How can a small protein grip a surface where exposed hydrophobic side chains alternate with charged and polar groups that are comfortable in water? That is the problem posed by this patch of helices and loops on cytokinin riboside 5'-monophosphate phosphoribohydrolase from Chitinophagaceae.

Target sequence: MGIKSLAVFCGSKEGLDPLFTTHTAELGAIMAARGLTLVYGGGNVGLMGTIANAVLAGGGTAIGVIPQLLADRERSHKGLTQLEIVPDMHTRKRKMYELCDAAVILPGGYGTLDEFFEMITWNNLAIHDKTLFVLNTSDYYTHLLMHIRKMYEEGFLYEDPWEKIRVIASPGELESYL

Starting 72-residue minibinder: DEELKKKFKEKAKRYREEYKAYLARIKDVAEKNKGKSADERAEAMKEVFKIMRKGEVAELRKLYKEYKEALQ

The two are predicted to dock like this:
């Protein structure tokens, strides 16, 4: 409750299912319409570019956080409302966490999952102040979610993971949490 | 099947070209609803989502599913 900024972690590629791009654009448009600030990795391609472009097209605010090396190579999105250049990937993750009220993962690869699990770890240390959403477009994350359940069932997690993770099937479902 | 793969790639290329039109429509709806409540702005945006889901996206997803099944 009280979400005014949303960190979005997603792939630097589009993937094959066209719904990945469609849901990403819809989410960006919803964020703009609801006045949610986008906080993301600052890139201009794949789903990263899709979410930023949709937020900006909707008249919303997009904050990118990009490490110096990528900024020096002109890999950043050029039309952002604000670009935060940080020295490294560790600082990037910390800054994104500081800027957001909640987070969502969209389809992506290893980097997306790295960010997802780091957010879970930070929530365990930061006393339940940031909801983590999983947009499970086309069941992309169903196997991951099943494995997280297995972690809990086998006694490797101290708390029920579904107390902090909110799984949504479409971008519109996010609105019920705003 | 190579013919199905080619057909899917061609349709995906056309969809990416149409994506700029969808961004322009998002911008138009946002401008026309500027100053309205968040509920009103979000409701107006649903019309864009309906358009985005029809036509090219629906056809591309149909081909995607056929292509995915053929790989199994």
């Amino acid at each position: 409750m009280g979400i005014k900024s949303l960190a979005v972690f997603c792939g630097s590629k589009e993937g094959l299912d066209p719904l990945f791009t469609t849901h990403t654009a819809e989410l960006g448009a919803i964020m703009a319409a609801r006045g949610l600030t986008l906080v993301y990795g600052g890139g201009n391609v794949g789903l990263m570019g899709t979410i930023a472009n949709a937020v900006l097209a909707g008249g919303g605010t997009a904050i990118g956080v990009i490490p110096q090396l990528l900024a020096d190579r002109e890999r950043s999105h050029k039309g952002l409302t604000q670009l935060e250049i940080v020295p490294d990937m560790h600082t990037r993750k910390r800054k994104m966490y500081e800027l957001c009220d909640a987070a969502v993962i969209l389809p992506g690869g290893y980097g997306t999952l790295d960010e997802f699990f780091e957010m879970i770890t930070w929530n365990n240390l930061a006393i339940h102040d940031k909801t983590l959403f999983v947009l499970n477009t086309s069941d992309y994350y169903t196997h991951l979610l099943m494995h997280i359940r297995k972690m809990y069932e086998e006694g490797f997690l101290y708390e029920d993971p579904w107390e902090k993770i909110r799984v949504i099937a479409s971008p519109g479902e996010l609105e019920s949490y705003l | 099947d190579e013919e199905l793969k080619k057909k899917f790639k061609e349709k995906a290329k056309r969809y990416r070209e149409e994506y700029k039109a969808y961004l322009a429509r998002i911008k138009d709806v946002a401008e026309k609803n500027k100053g309205k409540s968040a509920d009103e702005r979000a409701e107006a945006m649903k019309e864009v989502f309906k358009i985005m889901r029809k036509g090219e996206v629906a056809e591309l997803r149909k081909l995607y599913k056929e292509y995915k099944e053929a790989l199994q």

All structures and binding changes here are computed predictions, not experimental observations. Each round alters the reference, meaning the best design so far. Residues belong to the binder unless identified as the target's.

Does valine in place of Ala42 leave the target bound more firmly? No, the prediction is about as firm, so the starting design stays. On helix 2, valine keeps alanine's contact with target Arg34 and also reaches target Glu175, to no evident benefit.

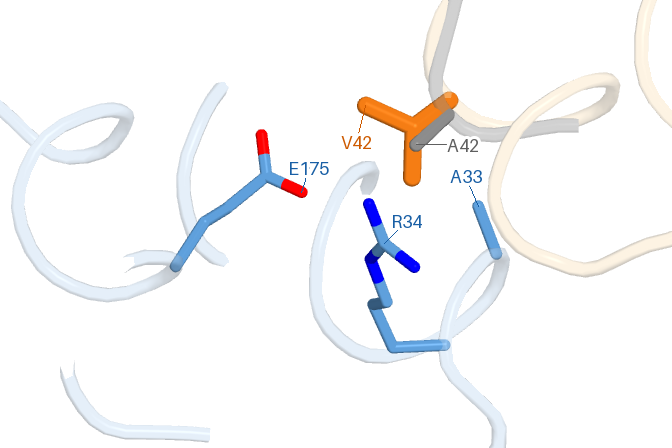
Valine in place of Ala42 near target Ala33, Arg34 and Glu175, with the old side chain gray, the new orange and target residues blue. In every panel, a dashed line is a polar contact in that particular model; some don't hold up in repeat predictions, and the text doesn't count them.

Does methionine in place of Leu60 improve affinity? No, predicted affinity drops, and leucine stays. Both side chains rest against target Pro18 from helix 2, but elsewhere Tyr19 loses touch with target Ala25. Flexible methionine may cost more to hold still while offering no new contact.

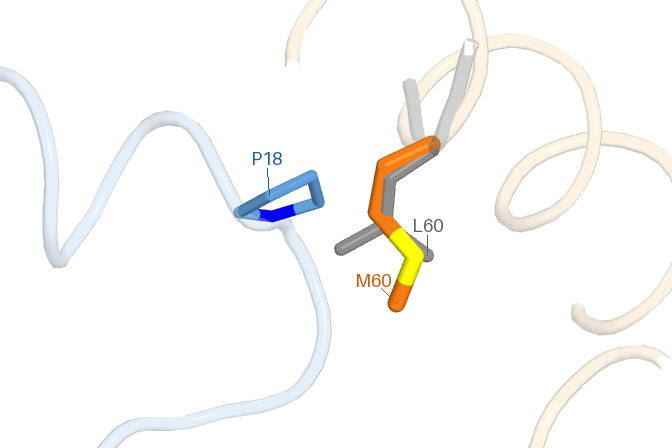
Methionine in place of Leu60, beside target Pro18.

How does a variant with leucine in place of Tyr15, glutamate in place of Ala30 and asparagine in place of Arg53 compare with the reference? It falls far short in predicted affinity and is discarded. Originally, Tyr15 lies against target Thr21 and hydrogen-bonds to target Thr22, Ala30 meets target Gly58, and Arg53 forms a salt bridge with target Glu26. The variant cannot be placed reliably on the target, and no single substitution can be blamed.

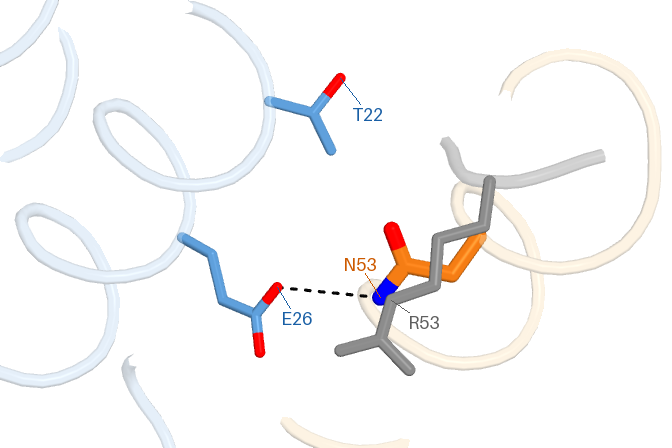
Asparagine in place of Arg53, near target Thr22 and Glu26.

Should arginine in place of Ala12 be a priority when choosing binders to make? Yes, predicted binding rises, and this becomes the reference. Alanine has no stable contact from helix 1. Arginine reaches target Glu14, packing against it and forming a salt bridge, and hydrogen-bonds to the backbone of target Gly15. Its length and positive charge appear to suit this acidic loop.

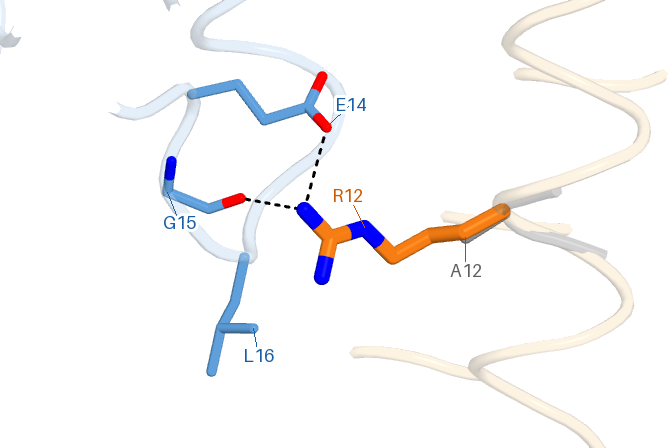
Arginine in place of Ala12, with target Glu14, Gly15 and Leu16.

Is binding increased, decreased or unchanged by glutamate in place of Ala38? Decreased, by prediction, so alanine stays. Either residue on helix 2 touches target Arg34, but glutamate forms no salt bridge with it, and a contact between Lys27 and target Ala57 disappears. Bringing a charge to the interface without pairing it may be costly.

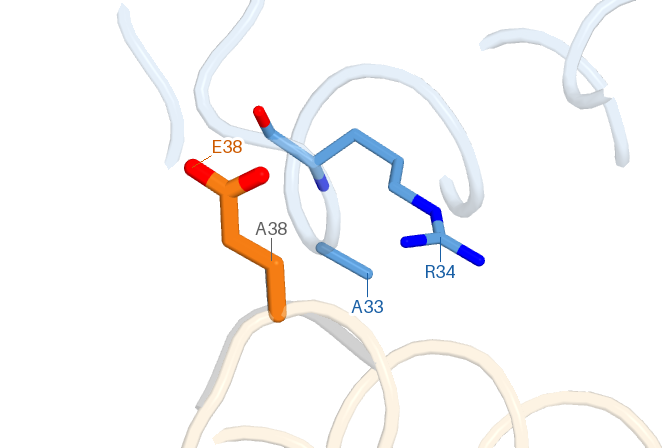
Glutamate in place of Ala38, near target Ala33 and Arg34.

Is the target held more firmly with proline in place of Glu56? No, the modelled grip is much the same, and the reference stands. Neither residue makes a lasting target contact. Proline often disrupts helices, but no penalty shows at this point in helix 2.

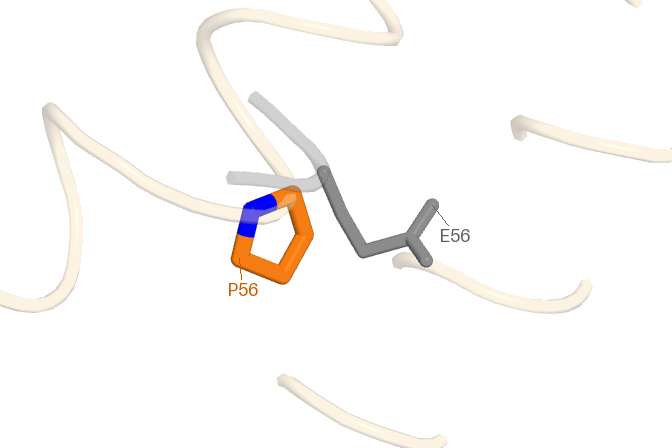
Proline in place of Glu56, with no target residue near enough to draw.

Does affinity improve with tryptophan in place of Asp39, arginine in place of Tyr64 and methionine in place of Lys68? No, computed affinity drops steeply, and none is kept. These helix 2 substitutions remove Asp39's salt bridge to target Arg34 and the ring that covers target Leu16, Asp17 and Pro18, while Lys68 has no regular partner to lose. Either loss could matter, but the variant's binding geometry is uncertain.

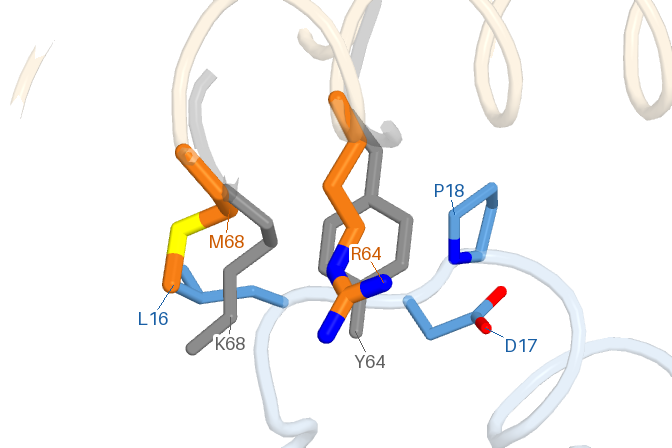
Arginine in place of Tyr64 and methionine in place of Lys68, with target Leu16, Asp17 and Pro18.

How do isoleucine in place of Lys27 and leucine in place of Ala30 fare against the reference? Together they fall far short in predicted binding and are dropped. The original helix 1 residues touch target Ala57 and Gly58, respectively. No trustworthy complex emerges for the variant. Position 30 may lack room for a larger side chain, as the earlier glutamate also suggests, though neither round isolates it.

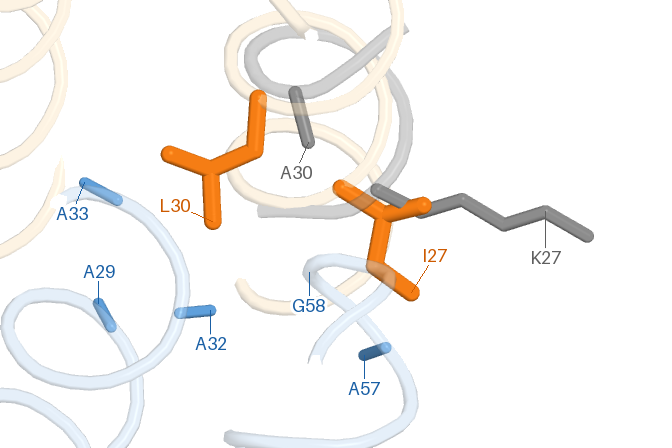
Isoleucine in place of Lys27 and leucine in place of Ala30, near target Ala33, Ala57 and Gly58.

Does lysine in place of Arg16 deserve priority? Not particularly: expected binding is about unchanged, and arginine stays. Arginine forms a salt bridge from helix 1 to target Glu14, which lysine only grazes. That bridge seems dispensable, perhaps because Arg12 also engages this loop.

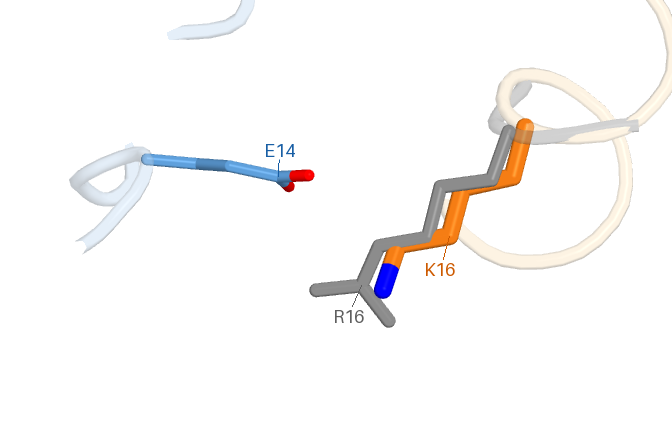
Lysine in place of Arg16, beside target Glu14.

Which way does binding move with methionine in place of Leu23 and asparagine in place of Leu60? It is predicted to decrease, so both leucines stay. On helix 1, Leu23 touches target Asn53, Ala54 and Ala57, whereas methionine misses the last. Asn60 still meets target Pro18, and Tyr19 again leaves target Ala25. Looser packing is a plausible cause, though either substitution could be responsible.

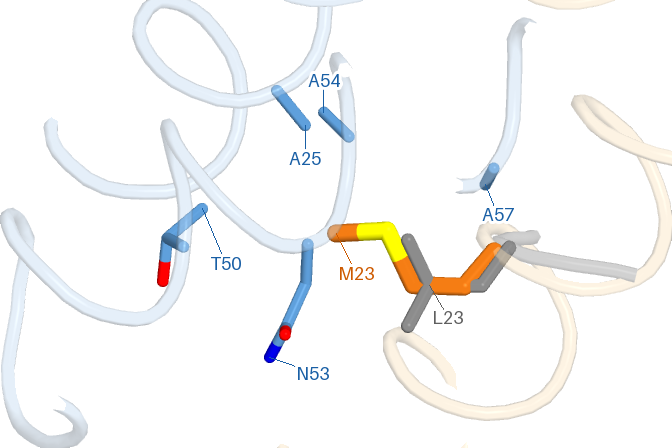
Methionine in place of Leu23, near target Asn53, Ala54 and Ala57.

Do lysine in place of Arg12, asparagine in place of Phe49 and methionine in place of Arg61 give a firmer hold? No, the predicted hold is weaker, and all are set aside. Lys12 keeps the backbone bond to target Gly15 but loses target Glu14. Asn49 retains target Glu26 but not target Ala29 or Ile30. Met61 preserves packing against target Pro18 and Leu19 and adds target Thr22, but forfeits arginine's salt bridge to target Asp17 and hydrogen bond to target Ser138. New contacts elsewhere apparently fail to compensate.

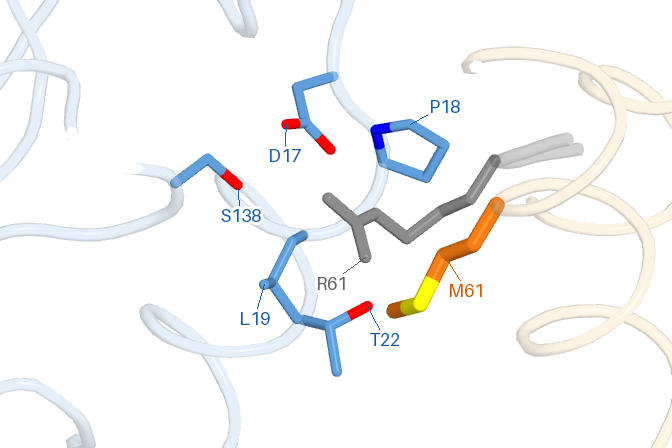
Methionine in place of Arg61, with target Asp17, Pro18, Leu19, Thr22 and Ser138.

Does asparagine in place of Phe49 improve affinity by itself? No, modelled affinity drops, and the reference stands. This helix 2 position again loses target Ala29 and Ile30, a nonpolar patch that probably suits an amide poorly. Elsewhere, Tyr22 takes over from Tyr19 against target Ala25, and Lys27 leaves target Ala57.

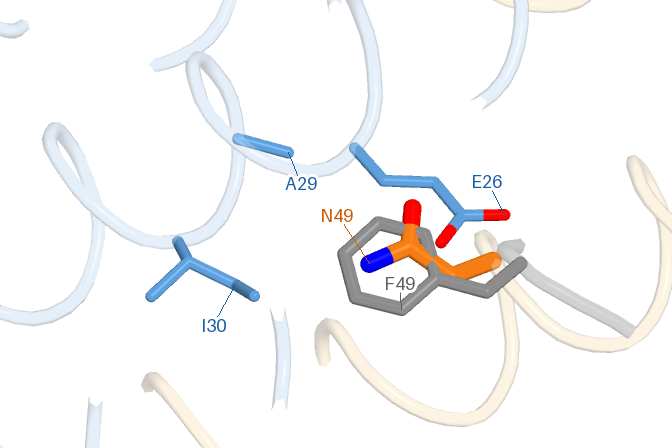
Asparagine in place of Phe49, near target Glu26, Ala29 and Ile30.

How does the combination of methionine in place of Tyr19, alanine in place of Phe49 and phenylalanine in place of Met52 compare? It outperforms the reference in predicted affinity and replaces it. Met19 keeps target Thr21 and Ala25 but loses target Thr50. Phe52 settles against target Thr22, which methionine only brushes, and Tyr15 gains packing and a backbone hydrogen bond at target Pro18, plus a hydrogen bond to target Thr21. Ala49 touches only target Glu26, just as asparagine does, so the ring's wider contacts are not essential in this setting. Redistributing bulk may seat the helices better, but the credit belongs to the set.

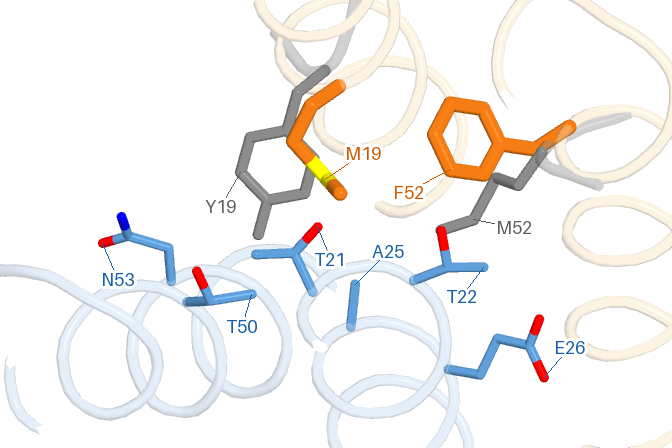
Methionine in place of Tyr19 and phenylalanine in place of Met52, near target Thr21, Thr22, Ala25 and Thr50.

Is there reason to prioritize asparagine in place of Arg16 with phenylalanine in place of Arg41? None in particular: computed binding is about level, and neither is kept. Asn16 gives up the salt bridge to target Glu14. On helix 2, Phe41 still touches target Ala33 but cannot hydrogen-bond to its backbone. Arg12 shifts its hydrogen bonding from target Gly15 to target Leu16 and Thr21, which may help offset the losses.

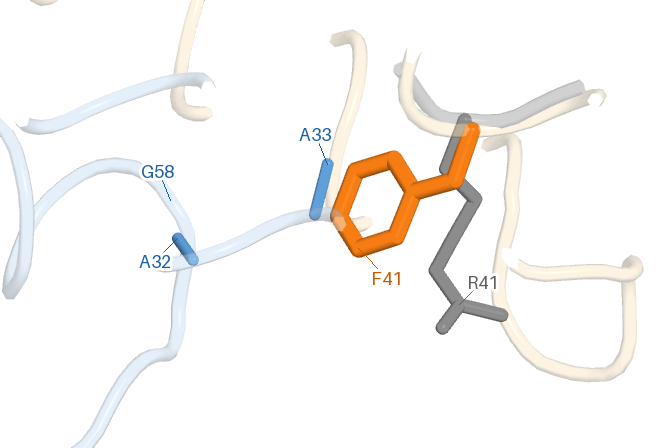
Phenylalanine in place of Arg41, near target Ala32, Ala33 and Gly58.

How would you classify the effect on binding of lysine in place of Tyr15, histidine in place of Arg16 and leucine in place of Tyr64? It is a large predicted decrease, so the reference stays. Lys15 still touches target Pro18 and bonds to target Thr22, but lacks tyrosine's other hydrogen bonds. His16 trades the salt bridge with target Glu14 for a hydrogen bond, and Leu64 keeps target Leu16 and Asp17 but misses target Pro18. Removing both aromatic rings around that proline may explain the fall.

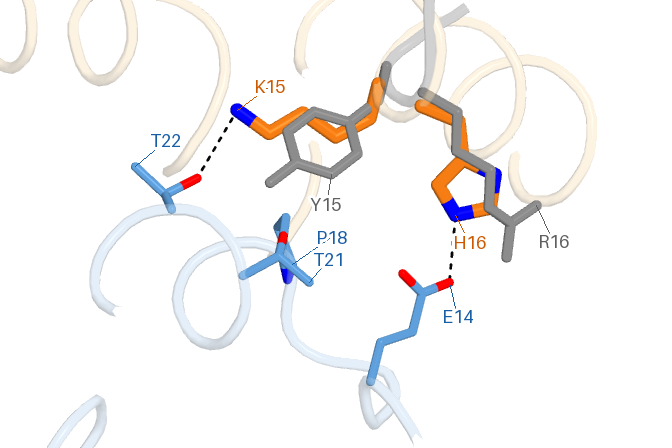
Lysine in place of Tyr15 and histidine in place of Arg16, with target Glu14, Pro18, Thr21 and Thr22.

Is the target bound more firmly with valine in place of Ala42, leucine in place of Lys46 and aspartate in place of Leu60? No, about as firmly by prediction, so none carries forward. Val42 adds contacts with target Ala33 and Glu175, while Leu46 exchanges a salt bridge to target Glu175 for packing against target Ile30. Asp60 still meets target Pro18. Gains and losses may cancel, but the contacts do not explain why aspartate is tolerated here when methionine alone is not.

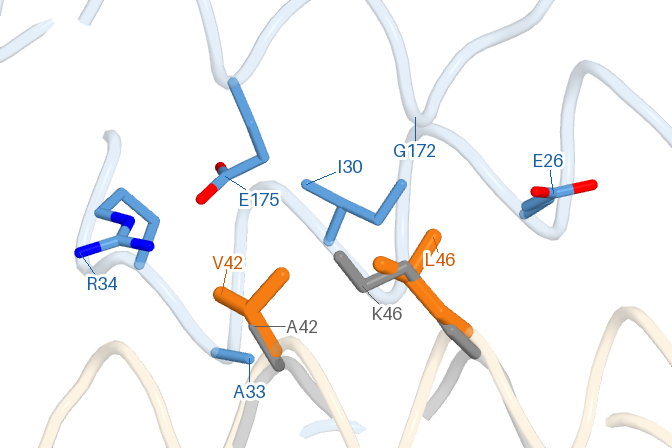
Valine in place of Ala42 and leucine in place of Lys46, near target Ile30, Ala33, Arg34 and Glu175.

Do phenylalanine in place of Tyr15 and isoleucine in place of Leu23 improve affinity? Yes, predicted affinity improves, and both are kept. Phe15 gives up all of tyrosine's hydrogen bonds but stays against target Pro18, suggesting that the ring matters more than the hydroxyl. Ile23 keeps target Asn53 and loses target Ala54. Elsewhere, Val57 gains target Pro18 and Thr22, and Arg12 gains target Leu16, while Met19 and Arg53 shed some packing. The pair may fit the binder more closely around the loop, though neither substitution is tested alone.

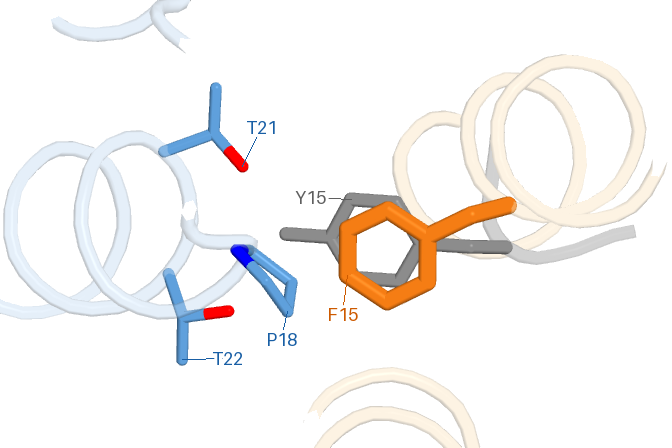
Phenylalanine in place of Tyr15, near target Pro18, Thr21 and Thr22.

This design is the best overall, with far better predicted binding than the start and a confidently modelled interface. It carries Arg12, Phe15, Met19, Ile23, Ala49 and Phe52.

Final sequence: DEELKKKFKEKRKRFREEMKAYIARIKDVAEKNKGKSADERAEAMKEVAKIFRKGEVAELRKLYKEYKEALQ

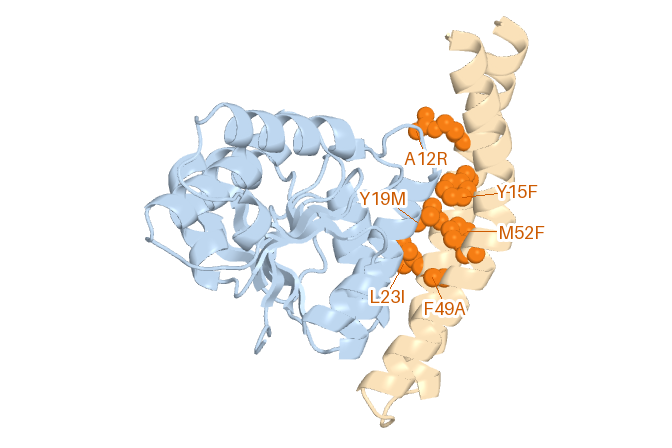
The whole final complex, with the target pale blue, the binder pale orange and side chains that differ from the start as orange spheres.

For this target, the predictions favor a largely nonpolar collar around target Pro18, built from aromatic rings at binder positions 15 and 64 along with Val57 and Leu60. They also favor arginine beside the target's acidic loop. Arg12, the only gain shown in isolation, ends up against target Gly15 and Leu16, while Arg61 links to target Asp17 and Ser138. Along the target's helices, Met19, small Ala49 and aromatic Phe52 are favored as a set, and Ile23 in company with Phe15. Asp39 and Arg53 keep their salt bridges to target Arg34 and Glu26, respectively, though their separate worth is untested.

The predictions argue against asparagine at position 49, glutamate at 38 and methionine at 60. Less certainly, since the evidence comes from combined substitutions, they warn against enlarging Ala30 or removing the rings at positions 15 and 64.